Substitutions in a minibinder designed against a YdhG-like protein

The target was a YdhG-like domain-containing protein from Chloroflexota; the sequence used may represent a single domain of it.

Target sequence: MNTDVQRFFDAVPEASKSYFNQMHVLVMELYPEATSAISYGIPIYKAKSGWVGLGFWKDGVSIYTNGPGHLAEFRALHPKVKGGKGSLNFKNSEPLPLADLKLIIVHAIEHPKDV

The site was a patch of strands and adjoining loops, rich in aromatic residues, glycines and lysines. It was addressed by a helical minibinder of 94 residues.

Starting binder sequence: QSLVELIKAFTRLVEKNDGEVPHAVVYVAEELFELVENGFGSPKVIEEKLEFLYLVFGPDYDDDDDESDDLKIIKKLLVELLKLIRKKIREESQ

Co-folded model of the target and the binder:
Amino acid sequence: MNTDVQRFFDAVPEASKSYFNQMHVLVMELYPEATSAISYGIPIYKAKSGWVGLGFWKDGVSIYTNGPGHLAEFRALHPKVKGGKGSLNFKNSEPLPLADLKLIIVHAIEHPKDV
Amino acid sequence: QSLVELIKAFTRLVEKNDGEVPHAVVYVAEELFELVENGFGSPKVIEEKLEFLYLVFGPDYDDDDDESDDLKIIKKLLVELLKLIRKKIREESQ
């Protein structure tokens, strides 16, 4: 992690650090060339012409994209996961579906206009 | 104006729902409110912050069977404010 992303990670609630790190590692494994910077108060990972953001809320961790198109396949598999138009919120009390999170990350980074 | 109404609705939402509003949303809303209070920020910067809030609170996605009045106000104002700021950006690029 760069210095700013490490500072953000240090401020993630302790209960959420494991899940946050697992999502961070997934992004960096899929896109080792990704650059990361703090934008919107969270780390934004940019590769090719797309991006994803990673954050937290009181009960877990969140993923952010620029539109519902990036979330559509995931939502078909996990219709009960709540979020917004371009974001999903995950609970620490439930398994983190890393294999299906790959669908979001790949789509957002490789198809940024398919919002 | 609509942005002042957005500030008031967000303030009430955060006060009533401690911790349920994600960290990024609180951060972006506070930045937007500071820009409004100080009269700073280009239309493009304001648009970027509004778009992020819209991606979290925009209409048409979440289950709203227990949606608060403040959340309804926020959703409506985000749509309205995005239309206004985008118009201003188009006018400045002409």

Binder helix 2 initially lay against target Y40, G41, I42, F56 and Y64, with the preceding residues near target W57 and K58. Helix 3 met target Y40, Y64, N66, K85 and G86, and the following loop reached target R75. Every structure and outcome described here was computed, and none was measured. Each candidate was made from, and compared with, the best design up to that point, termed the working design. Substitutions always refer to the binder.

1. A24K replaced a helix 2 alanine that packed against target I42 and Y64. The candidate was far inferior by the score and was discarded. No reliable binding pose emerged, probably because a long, charged side chain could not be accommodated where a methyl group had met a hydrophobic surface.

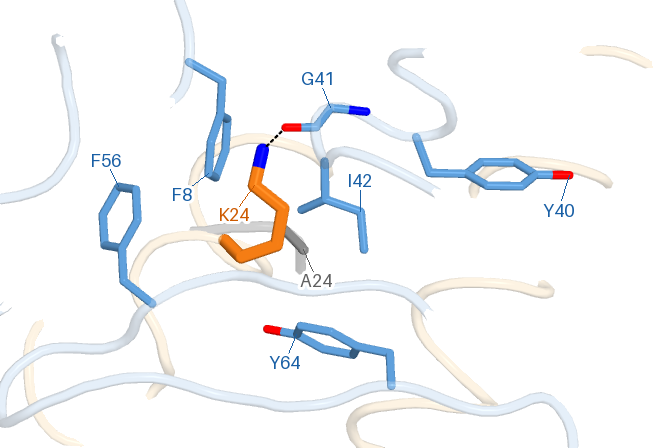
The A24K site with target F8, Y40, G41, I42, F56 and Y64, showing the old side chain in gray, the new one in orange and target residues in blue. These views use one predicted model apiece and draw its polar contacts as dashes; the text counts only contacts that most of the models share.

2. Y61L changed the loop tyrosine that rested on target R75 and hydrogen-bonded to it. Predicted affinity was essentially unchanged, and the substitution was not kept. Leucine made no persistent target contact, suggesting that the interaction with R75 had contributed little.

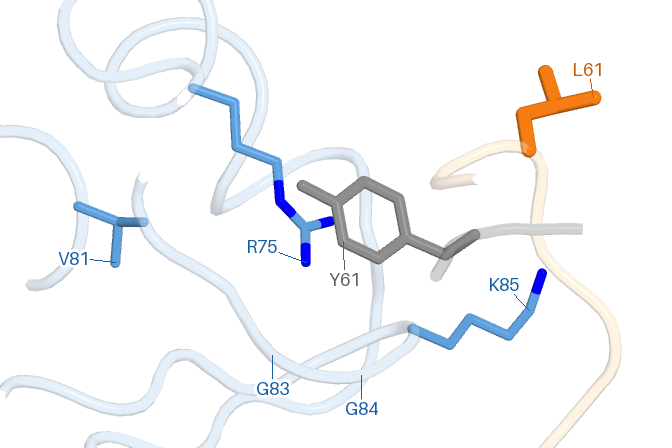
The Y61L site with target R75, V81, G83, G84 and K85.

3. E20L altered a helix 1 glutamate that only grazed target W57 and K58. The candidate scored about level with the working design and was set aside. Leucine packed on target K58, and binder L55, V56 and P59 gained contacts with target K85 or S87. However, binder A24 lost target I42 and binder F52 lost target Y64, so gains and losses may have cancelled.

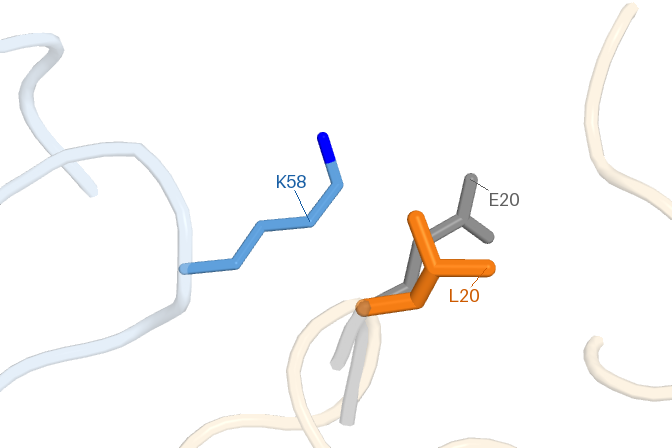
The E20L site with target K58.

4. L55Q replaced a helix 3 leucine that packed on target N66 and G86 and formed backbone hydrogen bonds with target K85 and G86. It was predicted to impair binding and was rejected. Glutamine retained the N66 contact and the bond to G86, but lost the G86 packing and the bond to K85. A flexible, polar side chain may have seated the backbone less well against this target loop.

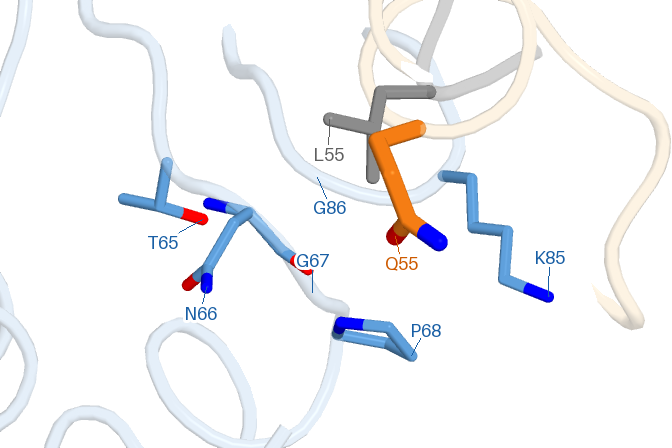
The L55Q site with target T65, N66, G67, P68, K85 and G86.

5. Y61K put lysine in place of the tyrosine that contacted target R75. No appreciable change in binding was predicted, and tyrosine was retained. Lysine found no stable partner, while binder P59 gained a backbone hydrogen bond to target K85 and binder A24 lost contact with target Y64. Tolerance of both leucine and lysine suggested a peripheral position.

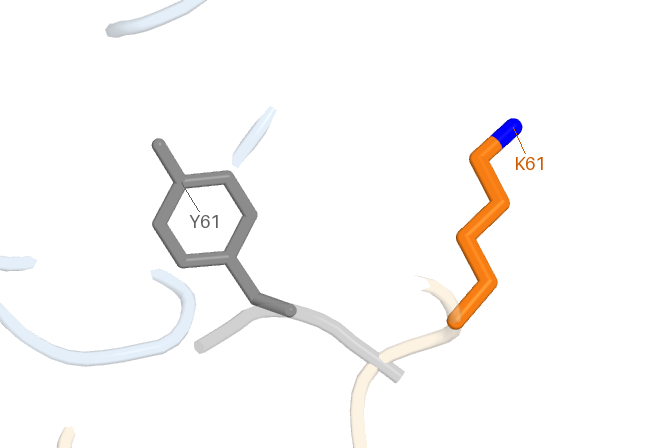
The Y61K site, with the old binder superposed on the new pose and no target residue close enough to be drawn.

6. V56L enlarged a helix 3 valine that packed on target Y64. The modelled interface deteriorated, and the candidate was dropped. Leucine still reached Y64 and added a backbone hydrogen bond to target S87, and binder L55 gained packing on target K85. Binder F52, however, lost its contact with Y64, so the extra bulk may have displaced a more useful neighbor.

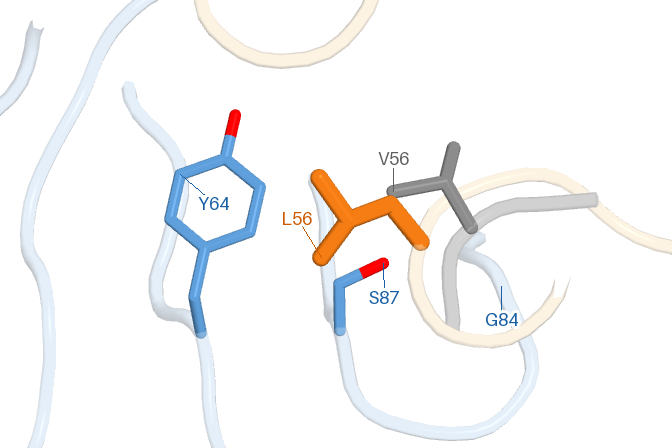
The V56L site with target Y64, G84 and S87.

7. F52V shortened the helix 3 phenylalanine that lay against target Y40 and Y64. This was expected to reduce affinity and was not adopted. Valine touched only Y40; although hydrophobic, it was apparently too short to span the two tyrosines.

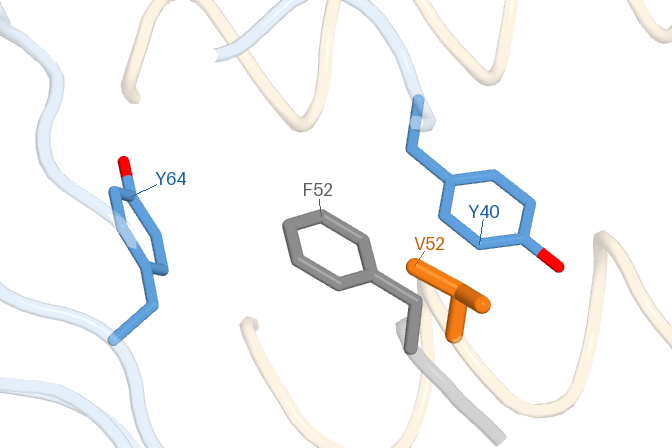
The F52V site with target Y40 and Y64.

8. F52N exchanged the same phenylalanine, between target Y40 and Y64, for asparagine. Binding was predicted to be severely impaired, and the working design stood. The complex could not be modelled with confidence. Together with F52V, this suggested that losing the ring was costly and that adding polarity at this aromatic patch was costlier still.

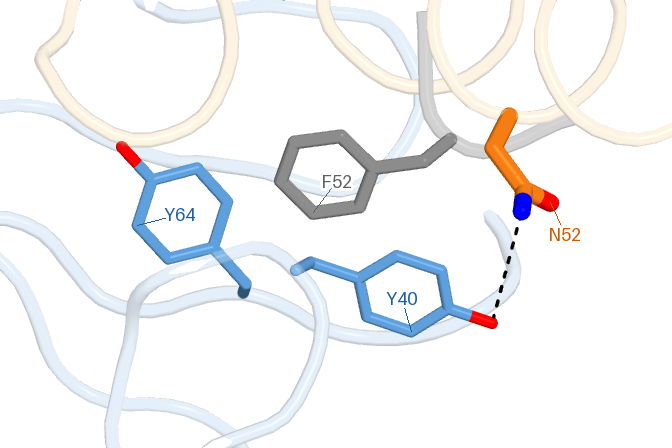
The F52N site with target Y40 and Y64.

9. Y61F removed only the hydroxyl of the tyrosine that packed on and hydrogen-bonded to target R75. The candidate was neither superior nor inferior by the score and was not retained. Despite keeping the ring, phenylalanine made no lasting target contact, again indicating that the R75 interaction was dispensable.

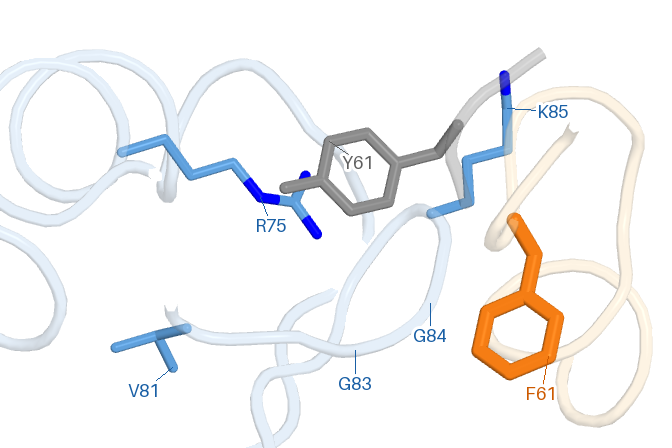
The Y61F site with target R75, V81, G83, G84 and K85.

10. Y27L replaced a helix 2 tyrosine that packed on target Y40 and G41. The modelled interface deteriorated sharply, and the substitution was rejected. Leucine touched only G41. Binder G19 also lost its backbone hydrogen bond with target K58, binder P22 lost target W57, and binder A24 lost target I42. These dispersed losses suggested that the branched side chain fitted poorly and shifted the helix.

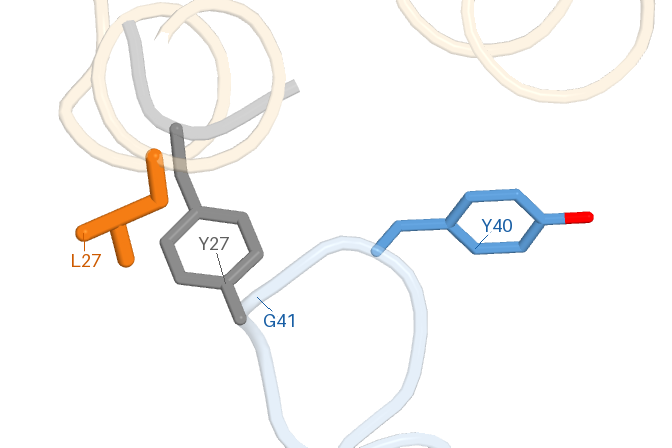
The Y27L site with target Y40 and G41.

11. P59Q and D63N were introduced together in the loop after helix 3, where the proline lightly touched target K85 and the aspartate lightly touched target K82. Expected affinity stayed about the same, and neither was kept. Binder Q59 merely brushed target G83 and G84, and binder N63 had no regular contact, consistent with positions at the margin of the interface.

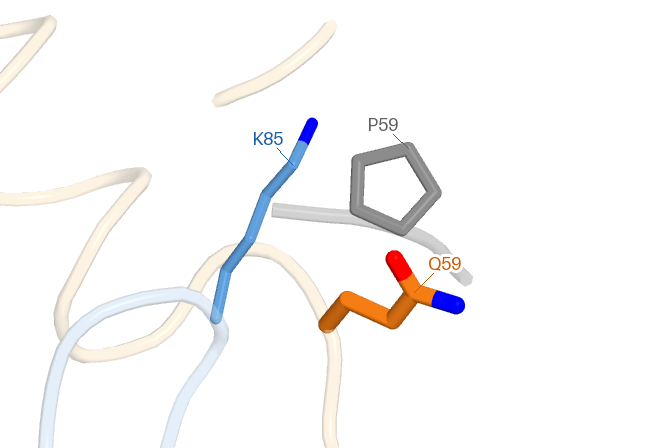
The P59Q site with target K85.

12. P22K was combined with L55Q. The loop proline had packed on target W57, and the leucine had packed on target N66 and G86, with backbone bonds to K85 and G86. The pair was inferior by the score and was discarded. Binder K22 packed on target Y64 and N89 and hydrogen-bonded to target S87, while binder Q55 lost the G86 packing. Binder V56 gained contacts with S87 and binder D60 formed a salt bridge with target K85, but binder G19 and A24 lost target K58 and I42, respectively. Because L55Q alone had been unfavorable, the effect of P22K remained unclear; its new contacts did not rescue the candidate.

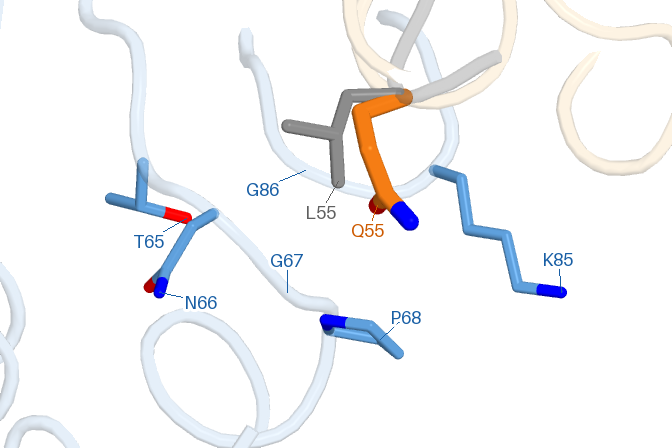
The L55Q site in the double substitution, with target T65, N66, G67, P68, K85 and G86.

13. V28T and D65P changed a helix 2 valine that packed on target Y40 and a loop aspartate with no persistent target contact. The pair was predicted to improve binding, and both entered the working design. Binder T28 only grazed Y40 and binder P65 remained free of the target, while binder L55 and V56 gained packing on target K85 and S87, respectively. Threonine adds a hydroxyl at similar size, and proline may have stiffened the loop, but neither could be credited separately.

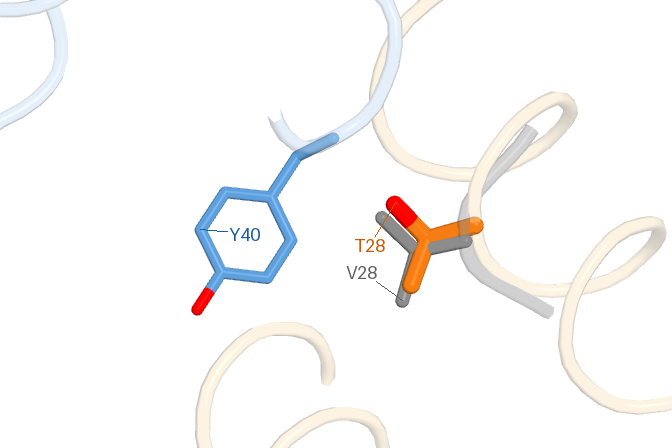
The V28T site with target Y40.

14. G19W placed a large ring at a helix 1 glycine whose backbone hydrogen-bonded with target K58. The modelled interface was of similar quality, and glycine was retained. Tryptophan packed on K58 in place of that bond, while binder E20 lost packing on K58 and binder V56 lost packing on target S87. The added surface seemed only to trade one contact for others.

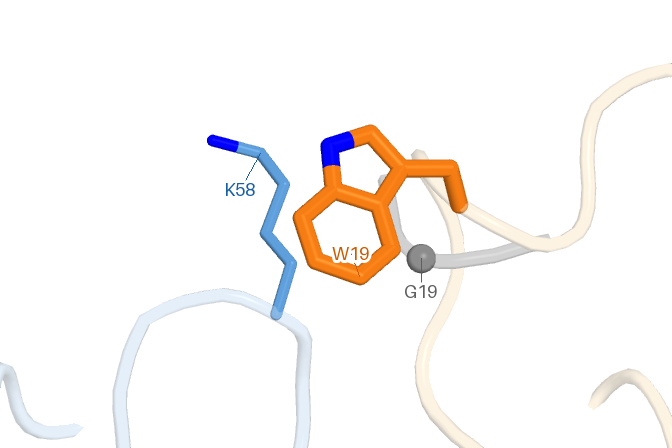
The G19W site with target K58.

15. V56A trimmed the helix 3 valine, which by then packed on target Y64 and S87 and made a backbone hydrogen bond to S87. The substitution was expected to enhance affinity and was carried forward. Alanine only lightly touched target G84 and S87, and binder L55 lost packing on target G86, so the contacts did not explain the gain. Given the earlier result with leucine, relief of crowding was a plausible cause.

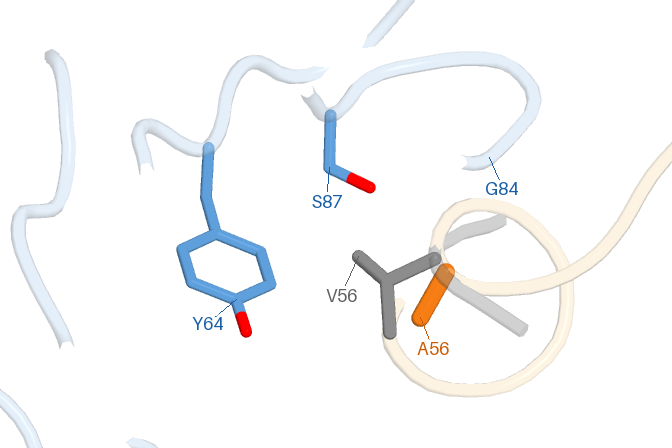
The V56A site with target Y64, G84 and S87.

16. H23L replaced a helix 2 histidine that hydrogen-bonded to the backbone of target G41, packed on target F56 and shared a backbone hydrogen bond with F56. A large reduction in affinity was predicted, and histidine was kept. Leucine preserved only the packing. Binder G19, P22 and Y27 lost contacts with target K58, W57 and Y40, respectively, although binder A56 and P59 gained contacts with target Y64 and K85. The polar ring probably positioned this end of the helix through hydrogen bonding that a leucine side chain cannot supply.

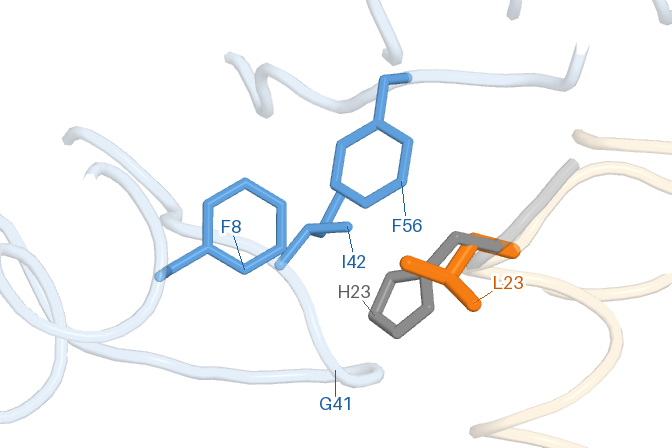
The H23L site with target F8, G41, I42 and F56.

17. D64N neutralized a binder loop aspartate that had no regular target contact. The score hardly moved, and the candidate was set aside. Asparagine likewise stayed clear of the target. Binder A56 gained packing on target Y64 and a backbone bond to target S87, and binder G19 lost its bond with target K58. This loop charge appeared unimportant.

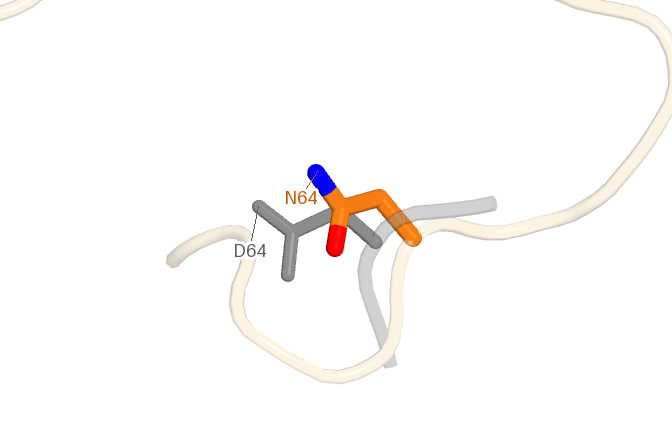
The D64N site, with no target residue close enough to be drawn.

18. Y27A removed the ring of the helix 2 tyrosine that packed on target Y40 and G41. The modelled interface improved, and the candidate became the working design. Alanine scarcely touched either residue, but binder H23 now packed on target F8, binder T28 packed on Y40, and binder E31 hydrogen-bonded to the G41 backbone. The bond between binder G19 and target K58 was lost. Alanine may have let the helix settle closer, whereas leucine kept bulk without the flat shape of tyrosine, although leucine had been tested in an earlier background.

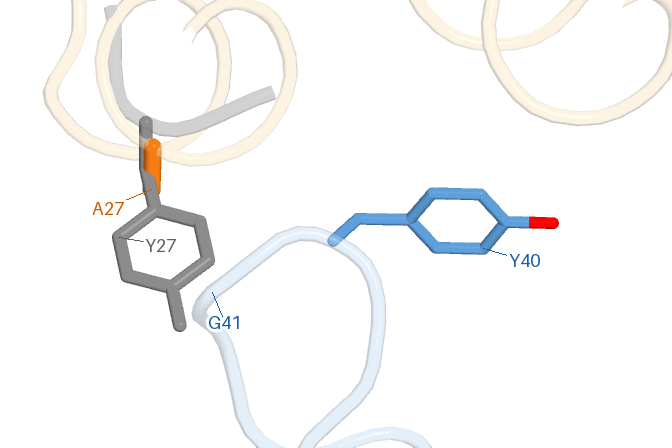
The Y27A site with target Y40 and G41.

19. L71E introduced a charge at a helix 4 leucine with no persistent target contact. Predicted binding was about the same, and the substitution was not adopted. Glutamate also made no steady contact, consistent with a position outside the interface. Elsewhere, binder G19 regained its bond with target K58, binder E20 formed packing and a salt bridge with K58, and binder T28 lost packing on target Y40.

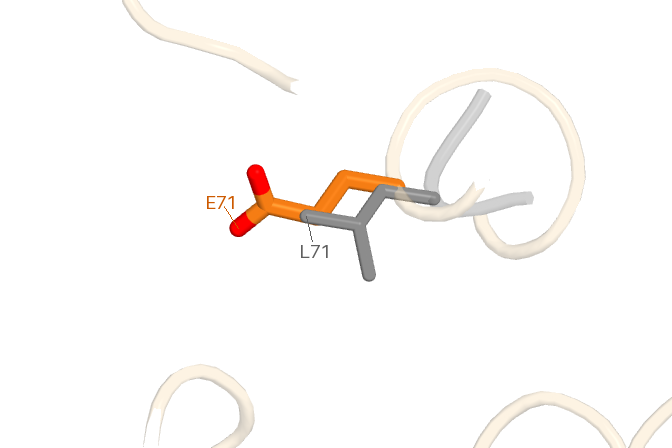
The L71E site, with no target residue close enough to be drawn.

The best design overall was candidate 18, carrying Y27A, V28T, V56A and D65P. It was far superior to the starting binder by the score, and its interface was predicted with confidence.

Final binder sequence: QSLVELIKAFTRLVEKNDGEVPHAVVATAEELFELVENGFGSPKVIEEKLEFLYLAFGPDYDDDPDESDDLKIIKKLLVELLKLIRKKIREESQ

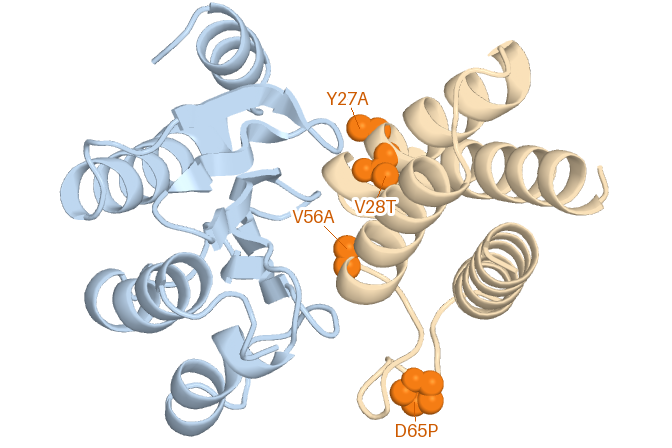
The final complex, with the target in pale blue, the binder in pale orange and the side chains that differ from the start as orange spheres.

The predictions favored a binder built around the hydrophobic patch of target Y40, I42 and Y64. Binder position 52 called for a large hydrophobic ring, with phenylalanine spanning this patch, and position 24 was better served by alanine than by lysine against I42 and Y64. Histidine was favored at binder position 23, where it packed on target F8 and F56 and hydrogen-bonded to the G41 and F56 backbones. Leucine was preferred to glutamine at binder position 55, beside target N66 and with its backbone bonded to target K85 and G86. Binder T28 and E31 added packing on target Y40 and hydrogen bonds to the Y40 and G41 backbones, while binder P22 rested on target W57 and binder Y54 and P59 met target K85.

Around these anchors, the predictions favored small side chains, with alanine at binder positions 27 and 56. They argued against leucine at 23, 27 or 56, lysine at 24, and a smaller or polar residue at 52. Changes at binder positions 19, 20, 59, 61, 63, 64 and 71 made little difference, and extra contacts with target K58 brought no predicted gain.